Q: The target is a bacterial response regulator, or possibly one domain of it.

Target sequence: MERVSIRNLLIVEDNPGDVDLIIDSLREGAYEITVLADGHEAIEYLTCRALPGDGRLPDLILLDLNLPKLGGSEVLAEMAKSEELRMIPTVVLTSSDAERDVVQSYRLGANCYVRKPGDLRSYQAAVREIEQFWFSSASLP

Starting minibinder: SELTKEEKEYEKLLKKLYEIAKKEGVEILPIIPKNEMMFEKEEKFLKTKLSEEARKEILEIAKELYEEYKKLLEELEKSQ

Here is the predicted structure of the unmutated complex.
């Protein structure tokens, strides 16, 4: 018997337009969404929730590399130090397609790297494809 | 910093994957599975994005990456 459960999604992104677009592309009401605007907040959030007895870890992270204070690569590197944190599915969603950024992200434990599309419809399609891959959203109303 | 032999092999495979994906012009780069159940999902996902030749090559690299990832995890556990 399958149960419907609320999925925890962490979005680490400092551009409010991108945050709005990501959220608008996702299935309404399906997620508990946390949005953090810099890498320092992301690291604090994740390390605190990794402690026994604290809240749930995210089921998926959407992570921009270009973040203030600490960048997305630093978030990935910190996650890699923790057995629990490196198991969290992480999709880098960012404007760079440079080889160094791609290779480093995967090496640090990212499951997927997505270059932000330049047009609205492609961006929405990319977010929906990520959602379908990780959450099998077709099985929900 | 100096990469171990295992880390160098992993990086080599990632660069190969990157070059293939870049040549195909995809925006969503291949998903690297962390378990065997994800390989079927990845194959279906790639069918819509890559030529059959590129898809087969990427899937083979993904399998090699997964085997190397398991080795890296084993080494990490031993050093802790």
């Amino acid at each position: 018997m399958e149960r419907v459960s609320i999925r925890n999604l962490l979005i680490v992104e400092d551009n409010p337009g991108d945050v709005d677009l990501i959220i608008d592309s996702l299935r309404e009401g399906a997620y508990e969404i946390t949005v953090l605007a810099d890498g320092h907040e992301a690291i604090e959030y994740l390390t605190c929730r990794a402690l026994p007895g604290d809240g749930r870890l995210p089921d998926l992270i959407l992570l921009d590399l270009n973040l203030p204070k600490l960048g997305g690569s630093e978030v990935l590197a910190e996650m890699a130090k923790s057995e629990e944190l490196r198991m969290i599915p992480t999709v880098v969603l960012t404007s760079s397609d440079a080889e160094r950024d791609v290779v480093q992200s995967y090496r640090l434990g990212a499951n997927c790297y997505v270059r932000k599309p330049g047009d609205l419809r492609s961006y929405q399609a990319a977010v929906r494809e990520i959602e379908q891959f990780w959450f099998s959203s077709a099985s929900l109303p | 910093s100096e990469l171990t032999k295992e880390e160098k092999e992993y990086e080599k495979l990632l660069k190969k994957l990157y070059e293939i994906a870049k040549k195909e012009g995809v925006e969503i780069l291949p998903i690297i599975p962390k378990n065997e159940m994800m390989f079927e999902k990845e194959e279906k996902f790639l069918k819509t994005k890559l030529s059959e030749e590129a898809r087969k090559e990427i899937l083979e690299i993904a399998k090699e990456l997964y085997e190397e990832y398991k080795k890296l995890l084993e080494e990490l556990e031993k050093s802790q």

A: Every structure here, and every gain, loss or tie, is computed rather than measured.

Q: The first candidate is Phe39→Met, at a position in the binder's second helix with no lasting target contact. If built, would it beat the starting design at binding?

A: Probably not; it is predicted to fall short. Methionine makes no lasting contact either, and binder Lys34 loses its hydrogen bond to the backbone of target Arg86. The phenylalanine may support the binder's own fold.

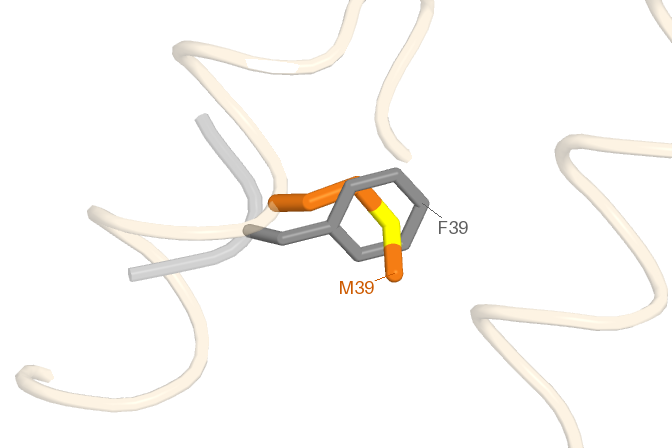
Phe39→Met, with the old side chain gray and the new one orange; target residues, blue in close-ups, are too distant to appear here. Only one of the repeated predictions is pictured each time, with dashes for its possible hydrogen bonds; the description keeps to bonds found in a majority of the models.

Q: Binder loop residue Ile32 rests against target Tyr106 and hydrogen-bonds through its backbone to Asn111. With Ile32→Val, should we expect improvement?

A: Yes, improvement is expected, and this becomes the running best. Valine keeps all those contacts, so they don't explain the gain. Perhaps a smaller side chain with the same branching fits more easily beside the ring.

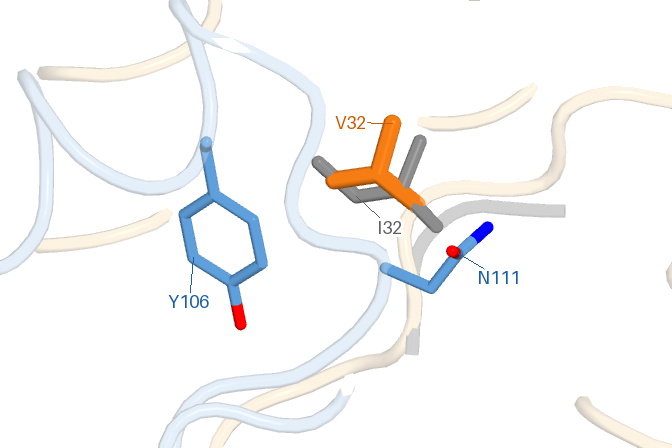
Ile32→Val with target Tyr106 and Asn111.

Q: Predict the effect of Pro30→Ser/Glu42→Gln on complex formation. The loop's Pro30 has a backbone hydrogen bond to target Tyr106, while Glu42, in the second helix, grazes target Phe133.

A: Complex formation is predicted to be disfavoured. Ser30 keeps the bond and adds another to Tyr106, and Gln42 leans on Phe133. But the binder shifts, and its Tyr18 loses contact with target Asp97 and Ala98. Losing proline may loosen the loop, though the two substitutions can't be separated here.

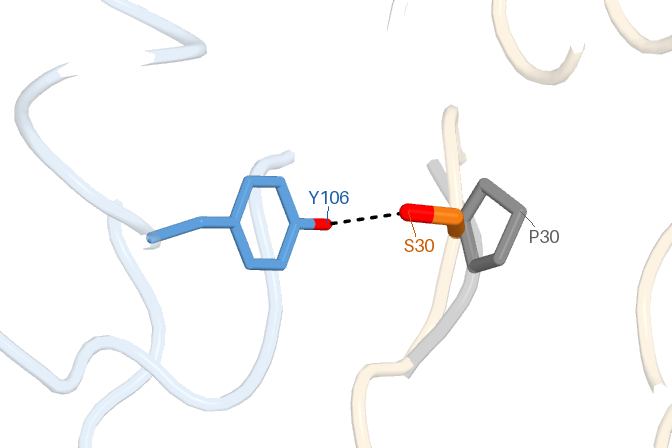
Pro30→Ser with target Tyr106.

Q: In the first helix, Glu11 brushes target Val103, and Tyr18 hydrogen-bonds to the backbone of target Asp97 and Glu99 while touching Ala98, Glu99 and Val102. In the third, Leu73 just reaches target Arg86. Would Glu11→Ala/Tyr18→Phe/Leu73→Val beat the running best?

A: Most likely, yes, and all three are carried forward. The modelled pose moves: Phe18 lies against target Val102 and Tyr106, Val73 meets Arg86, and Ala11 skims Glu99 and Val103. The binder's N-terminus also reaches target Glu99 and Arg100. Shedding a hydroxyl and a charge may suit this largely nonpolar patch, but the credit belongs to the set.

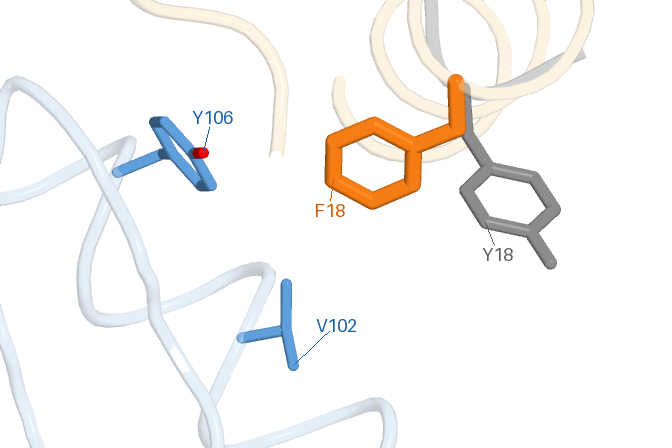
Tyr18→Phe with target Val102 and Tyr106, the old binder overlaid on the new pose.

Q: Should we expect improvement from Glu6→Arg/Leu14→Ala/Leu72→Phe? In the first helix, Glu6 forms a salt bridge with target Arg107, and Leu14 sits against target Val103 and Tyr106. In the third, Leu72 touches target Leu108.

A: No, expect a large decline. Arg6 has no stable partner, Ala14 hardly reaches Val103 and Tyr106, and Phe72 touches target Ala80 instead. Reversing a paired charge and hollowing out a hydrophobic contact could both be costly, though neither is isolated.

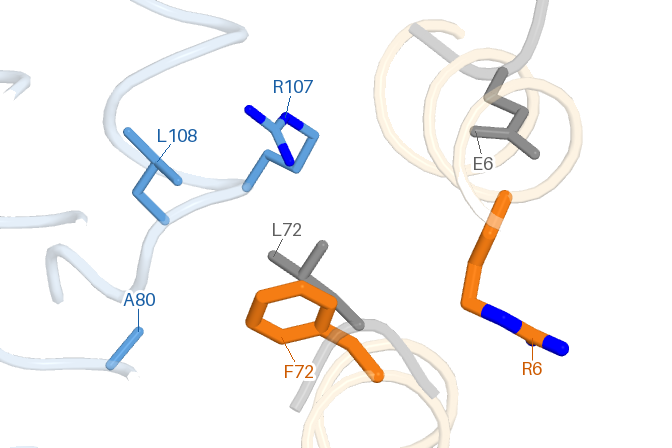
Leu72→Phe and Glu6→Arg with target Ala80, Arg107 and Leu108.

Q: Glu77, near the end of the third helix, forms a salt bridge with target Arg86. What does Glu77→Lys do to complex formation?

A: Complex formation is predicted to be favoured, giving a new running best. The contacts don't readily explain it, since Lys77 puts a positive charge near Arg86 and binder Glu7 loses its salt bridge to target Arg100. Binder Leu72 does gain contact with target Arg107, so the helix may settle differently.

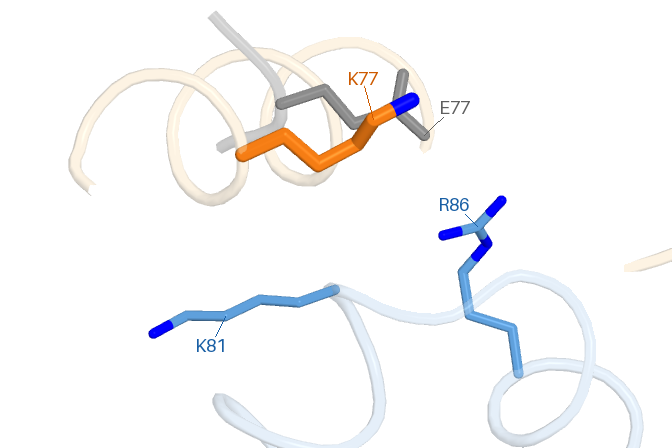
Glu77→Lys with target Lys81 and Arg86.

Q: Binder Leu14 still lies against target Val103 and Tyr106. Would a Leu14→Phe variant outdo the running best?

A: Probably not; it is predicted to fall far short. Phe14 touches Tyr106 but not Val103, and binder Phe18 and Lys34 both lose their hold on Tyr106. With alanine also part of a poor candidate, this site seems to need leucine's size and shape.

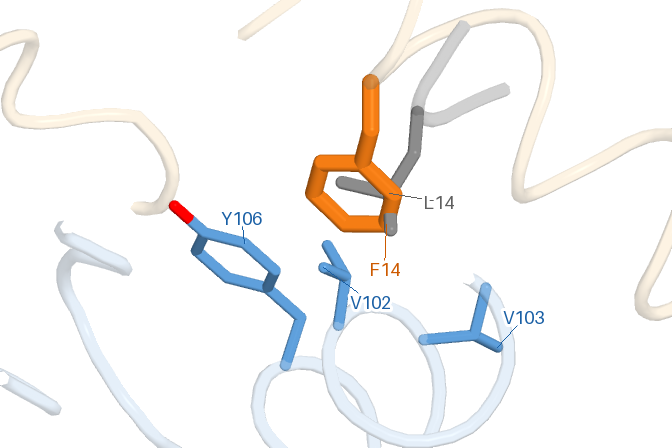
Leu14→Phe with target Val102, Val103 and Tyr106.

Q: If we introduced Pro30→Ser alone, where the proline's backbone bonds to target Tyr106, should the binder improve?

A: No, expect a steep decline. Ser30 lacks that bond and only grazes target Asn111, while binder Val32 loses one of its hydrogen bonds to Asn111. Both candidates with serine here fare worse, suggesting that proline's rigidity holds the loop in shape.

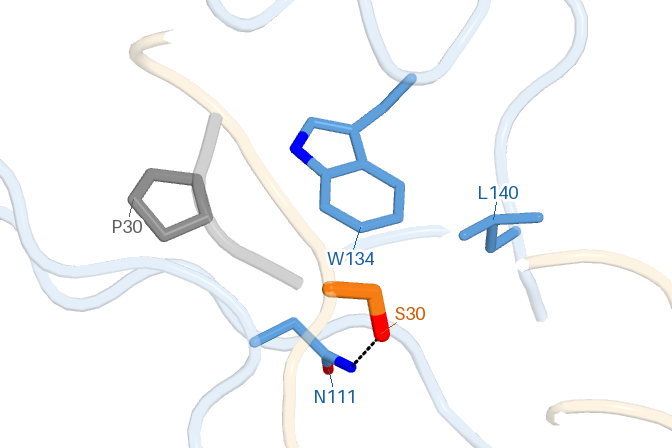
Pro30→Ser with target Asn111, Trp134 and Leu140, the old binder overlaid on the new pose.

Q: Predict the outcome of Tyr10→Glu/Ile28→Tyr/Ile31→Gln. Tyr10, in the first helix, touches target Tyr106 and Arg107 and hydrogen-bonds to the Tyr106 backbone. In the loop, Ile28 brushes target Glu129, and Ile31 nestles against Cys112, Phe133 and Trp134.

A: Complex formation is predicted to be essentially unaffected, so the running best stays. Glu10 gives up Tyr106 but forms a salt bridge with Arg107, Tyr28 finds no lasting partner, and Gln31 keeps Cys112 and Phe133 without Trp134. Gains and losses may cancel.

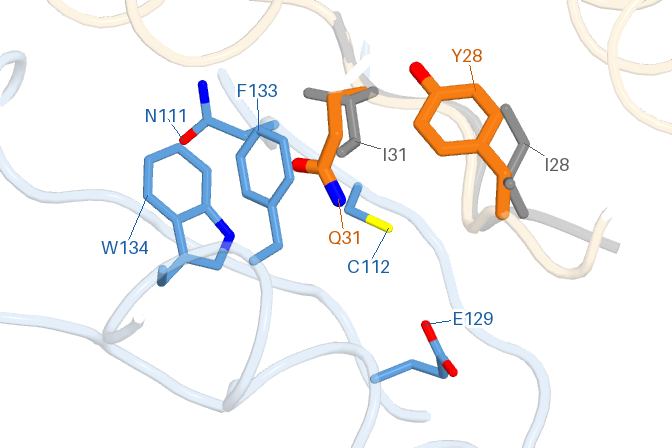
Ile31→Gln and Ile28→Tyr with target Asn111, Cys112, Glu129, Phe133 and Trp134.

Q: Met37, in the second helix, has no persistent target contact. Would Met37→Leu bind better than the running best?

A: Probably not; weaker binding is predicted. Leu37 makes a glancing contact with target Met87, and binder Lys34 gains one with target Gly109. The contacts leave this decline unexplained.

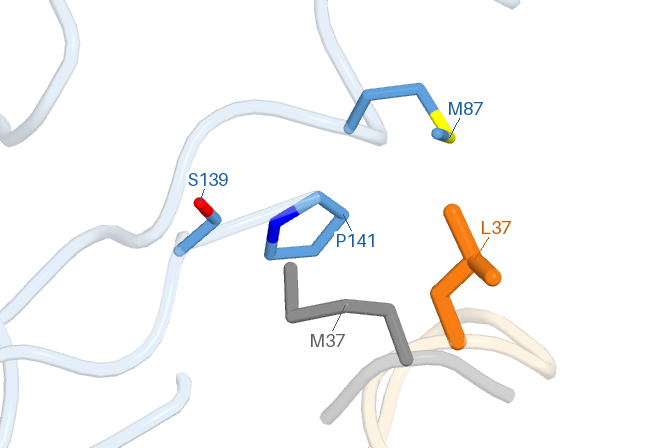
Met37→Leu with target Met87, Ser139 and Pro141.

Q: Should we expect Ile31→Gly to help, where the isoleucine lies against target Cys112, Phe133 and Trp134?

A: No, expect a decline. Glycine loses those contacts and merely skims target Asn111. The pose shifts, separating binder Leu14 from target Val103 and binder Phe18 from target Val102. In this design, the side chain seems to help keep the loop in place.

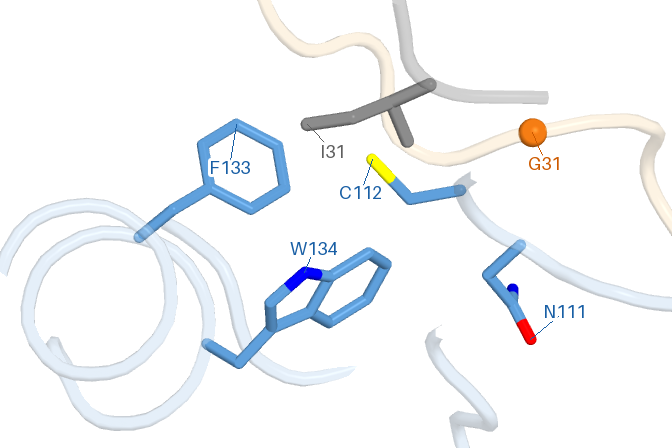
Ile31→Gly with target Asn111, Cys112, Phe133 and Trp134.

Q: Binder Val73 rests on target Arg86. How does Val73→Leu, restoring the starting residue, affect complex formation?

A: It is predicted to be disfavoured. Leucine still touches Arg86, but binder Tyr69 loses target Arg86 and Leu108, despite new salt bridges from the first helix. This isolates a preference for valine, perhaps because its shorter side chain lets the third helix sit closer.

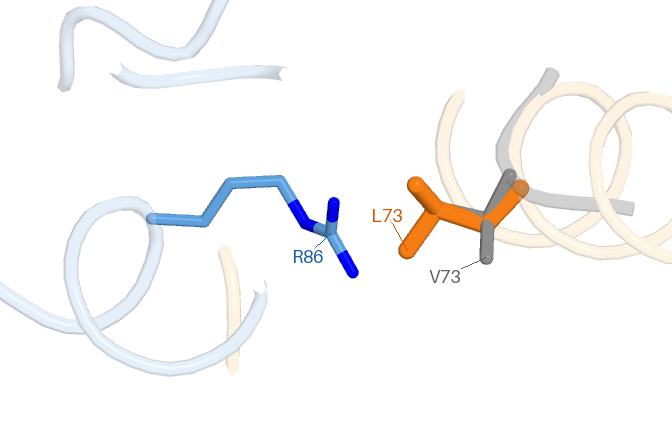
Val73→Leu with target Arg86, the old binder overlaid on the new pose.

Q: Binder Leu72 now touches target Arg107 and Leu108. If Leu72→Val were built, would it beat the running best?

A: Probably not; they are predicted to be even, and leucine stays. Valine keeps Arg107 but not Leu108, while binder Leu76 picks up target Ala77 and Lys81, which may compensate.

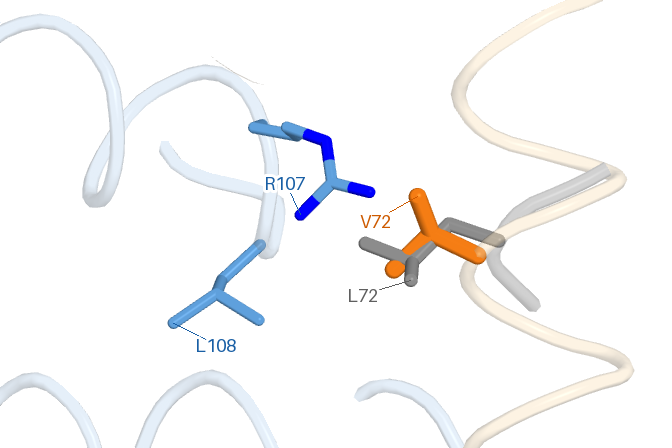
Leu72→Val with target Arg107 and Leu108.

Q: Binder Ile28 has only a light contact with target Glu129, as does Glu42 with target Phe133. Should we expect improvement from Ile28→Arg/Glu42→Met?

A: Yes, improvement is expected, and both join the running best. Arg28 forms a salt bridge with Glu129, Met42 has no lasting target contact, and binder Glu7 regains its bridge to target Arg100. A long, positive side chain reaching the acidic Glu129 is a plausible cause, though methionine could contribute.

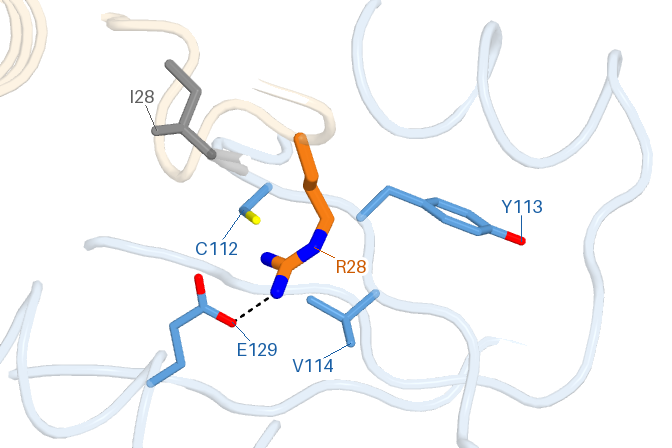
Ile28→Arg with target Cys112, Tyr113, Val114 and Glu129, the old binder overlaid on the new pose.

Q: Predict the outcome of Ile31→Gly in this background, where Ile31 touches target Phe133 and Trp134.

A: This time it is predicted to leave complex formation about the same, and isoleucine is retained. Gly31 lightly touches target Asn111, Phe133 and Trp134, and the backbone of binder Pro30 gains a hydrogen bond to Trp134. Arg28 may now secure the loop, making the isoleucine less necessary.

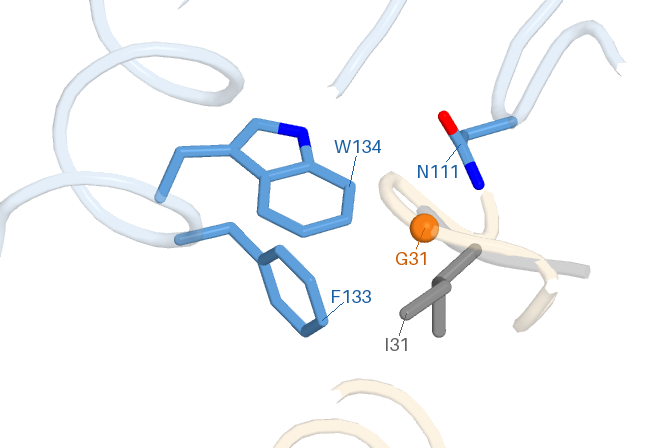
Ile31→Gly with target Asn111, Phe133 and Trp134.

Q: Binder Phe18 lies against target Tyr106. In the loop, Leu29 grazes target Cys112 and Asn35 touches target Met87. Would Phe18→Trp/Leu29→Ile/Asn35→Arg beat the running best?

A: Probably not; it is predicted to fall far behind. Trp18 and Arg35 keep the same partners, but Ile29 has no lasting contact, and binder Ile31 comes away from target Phe133 and Trp134. Extra bulk or altered branching may displace the loop, with no single substitution clearly responsible.

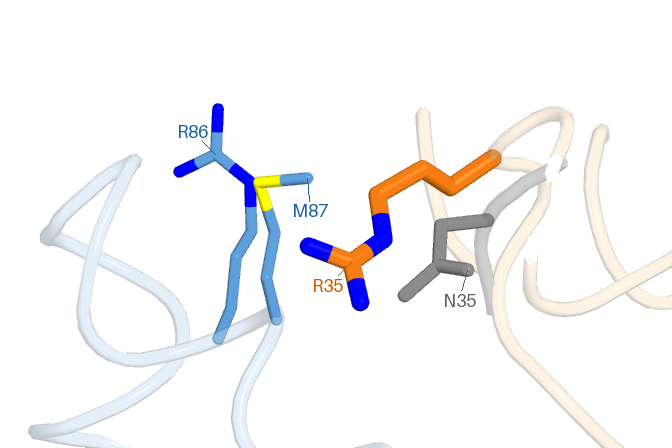
Asn35→Arg with target Arg86 and Met87.

Q: If we introduced Leu72→Trp, where the leucine meets target Arg107 and Leu108, should the binder improve?

A: No, expect a decline. Tryptophan keeps Leu108 but trades Arg107 for Ala80, and binder Tyr69 loses target Leu108. Phenylalanine also reached toward Ala80 in a poorer candidate, whereas valine was tolerated, so large rings probably crowd this site.

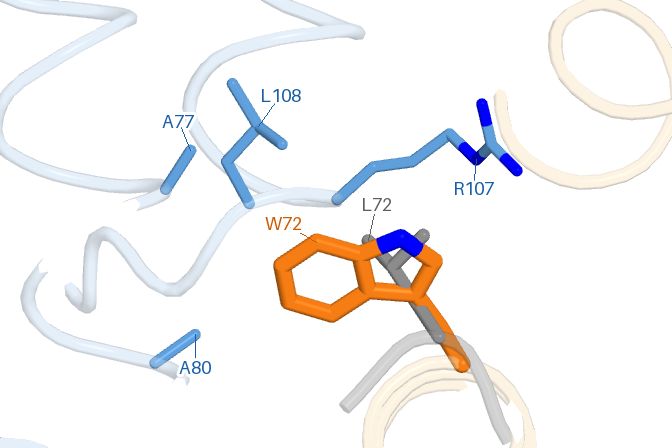
Leu72→Trp with target Ala77, Ala80, Arg107 and Leu108.

Q: Which design is best overall?

A: The one carrying Glu11→Ala/Tyr18→Phe/Ile28→Arg/Ile32→Val/Glu42→Met/Leu73→Val/Glu77→Lys. It is predicted to bind far better than the start, and its interface is modelled with confidence.

Final sequence: SELTKEEKEYAKLLKKLFEIAKKEGVERLPIVPKNEMMFEKMEKFLKTKLSEEARKEILEIAKELYEEYKKLVEELKKSQ

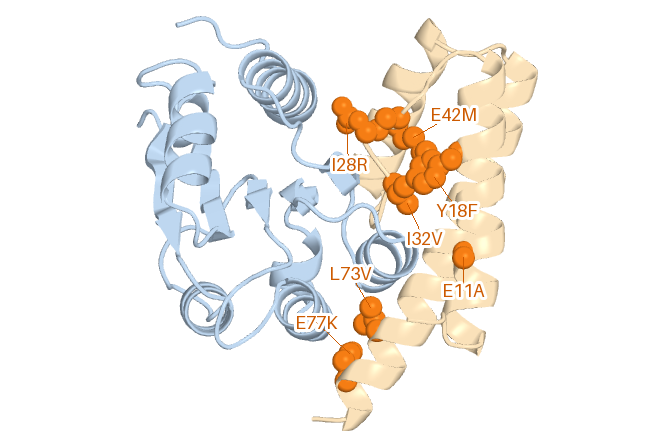
The final complex, with the target pale blue, the binder pale orange and side chains that differ from the start as orange spheres.

Q: What does this target want from a binder?

A: The predictions favour a snug, mostly hydrophobic cover for target Tyr106, supplied by binder Tyr10, Leu14, Phe18 and Val32, with little Ala11 beside target Val103. The loop does best with rigid Pro30, and Val32 bonds through its backbone to target Asn111. Binder Pro30, Ile31, Lys41 and Phe45 gather around target Phe133, although the need for Ile31 depends on the background.

At the edges, the best model pairs binder Arg28 with target Glu129, binder Glu7 with target Arg100, and binder Lys15 with target Glu99. Along the third helix, the predictions favour a modest aliphatic residue at 72, valine at 73 against target Arg86, and lysine at 77, which ends up against target Lys81.

They argue against phenylalanine at 14, large rings at 72 and serine at 30, and for keeping binder Met37 and Phe39 despite their lack of lasting target contact. Overall, they tend to reward fit more than added bulk.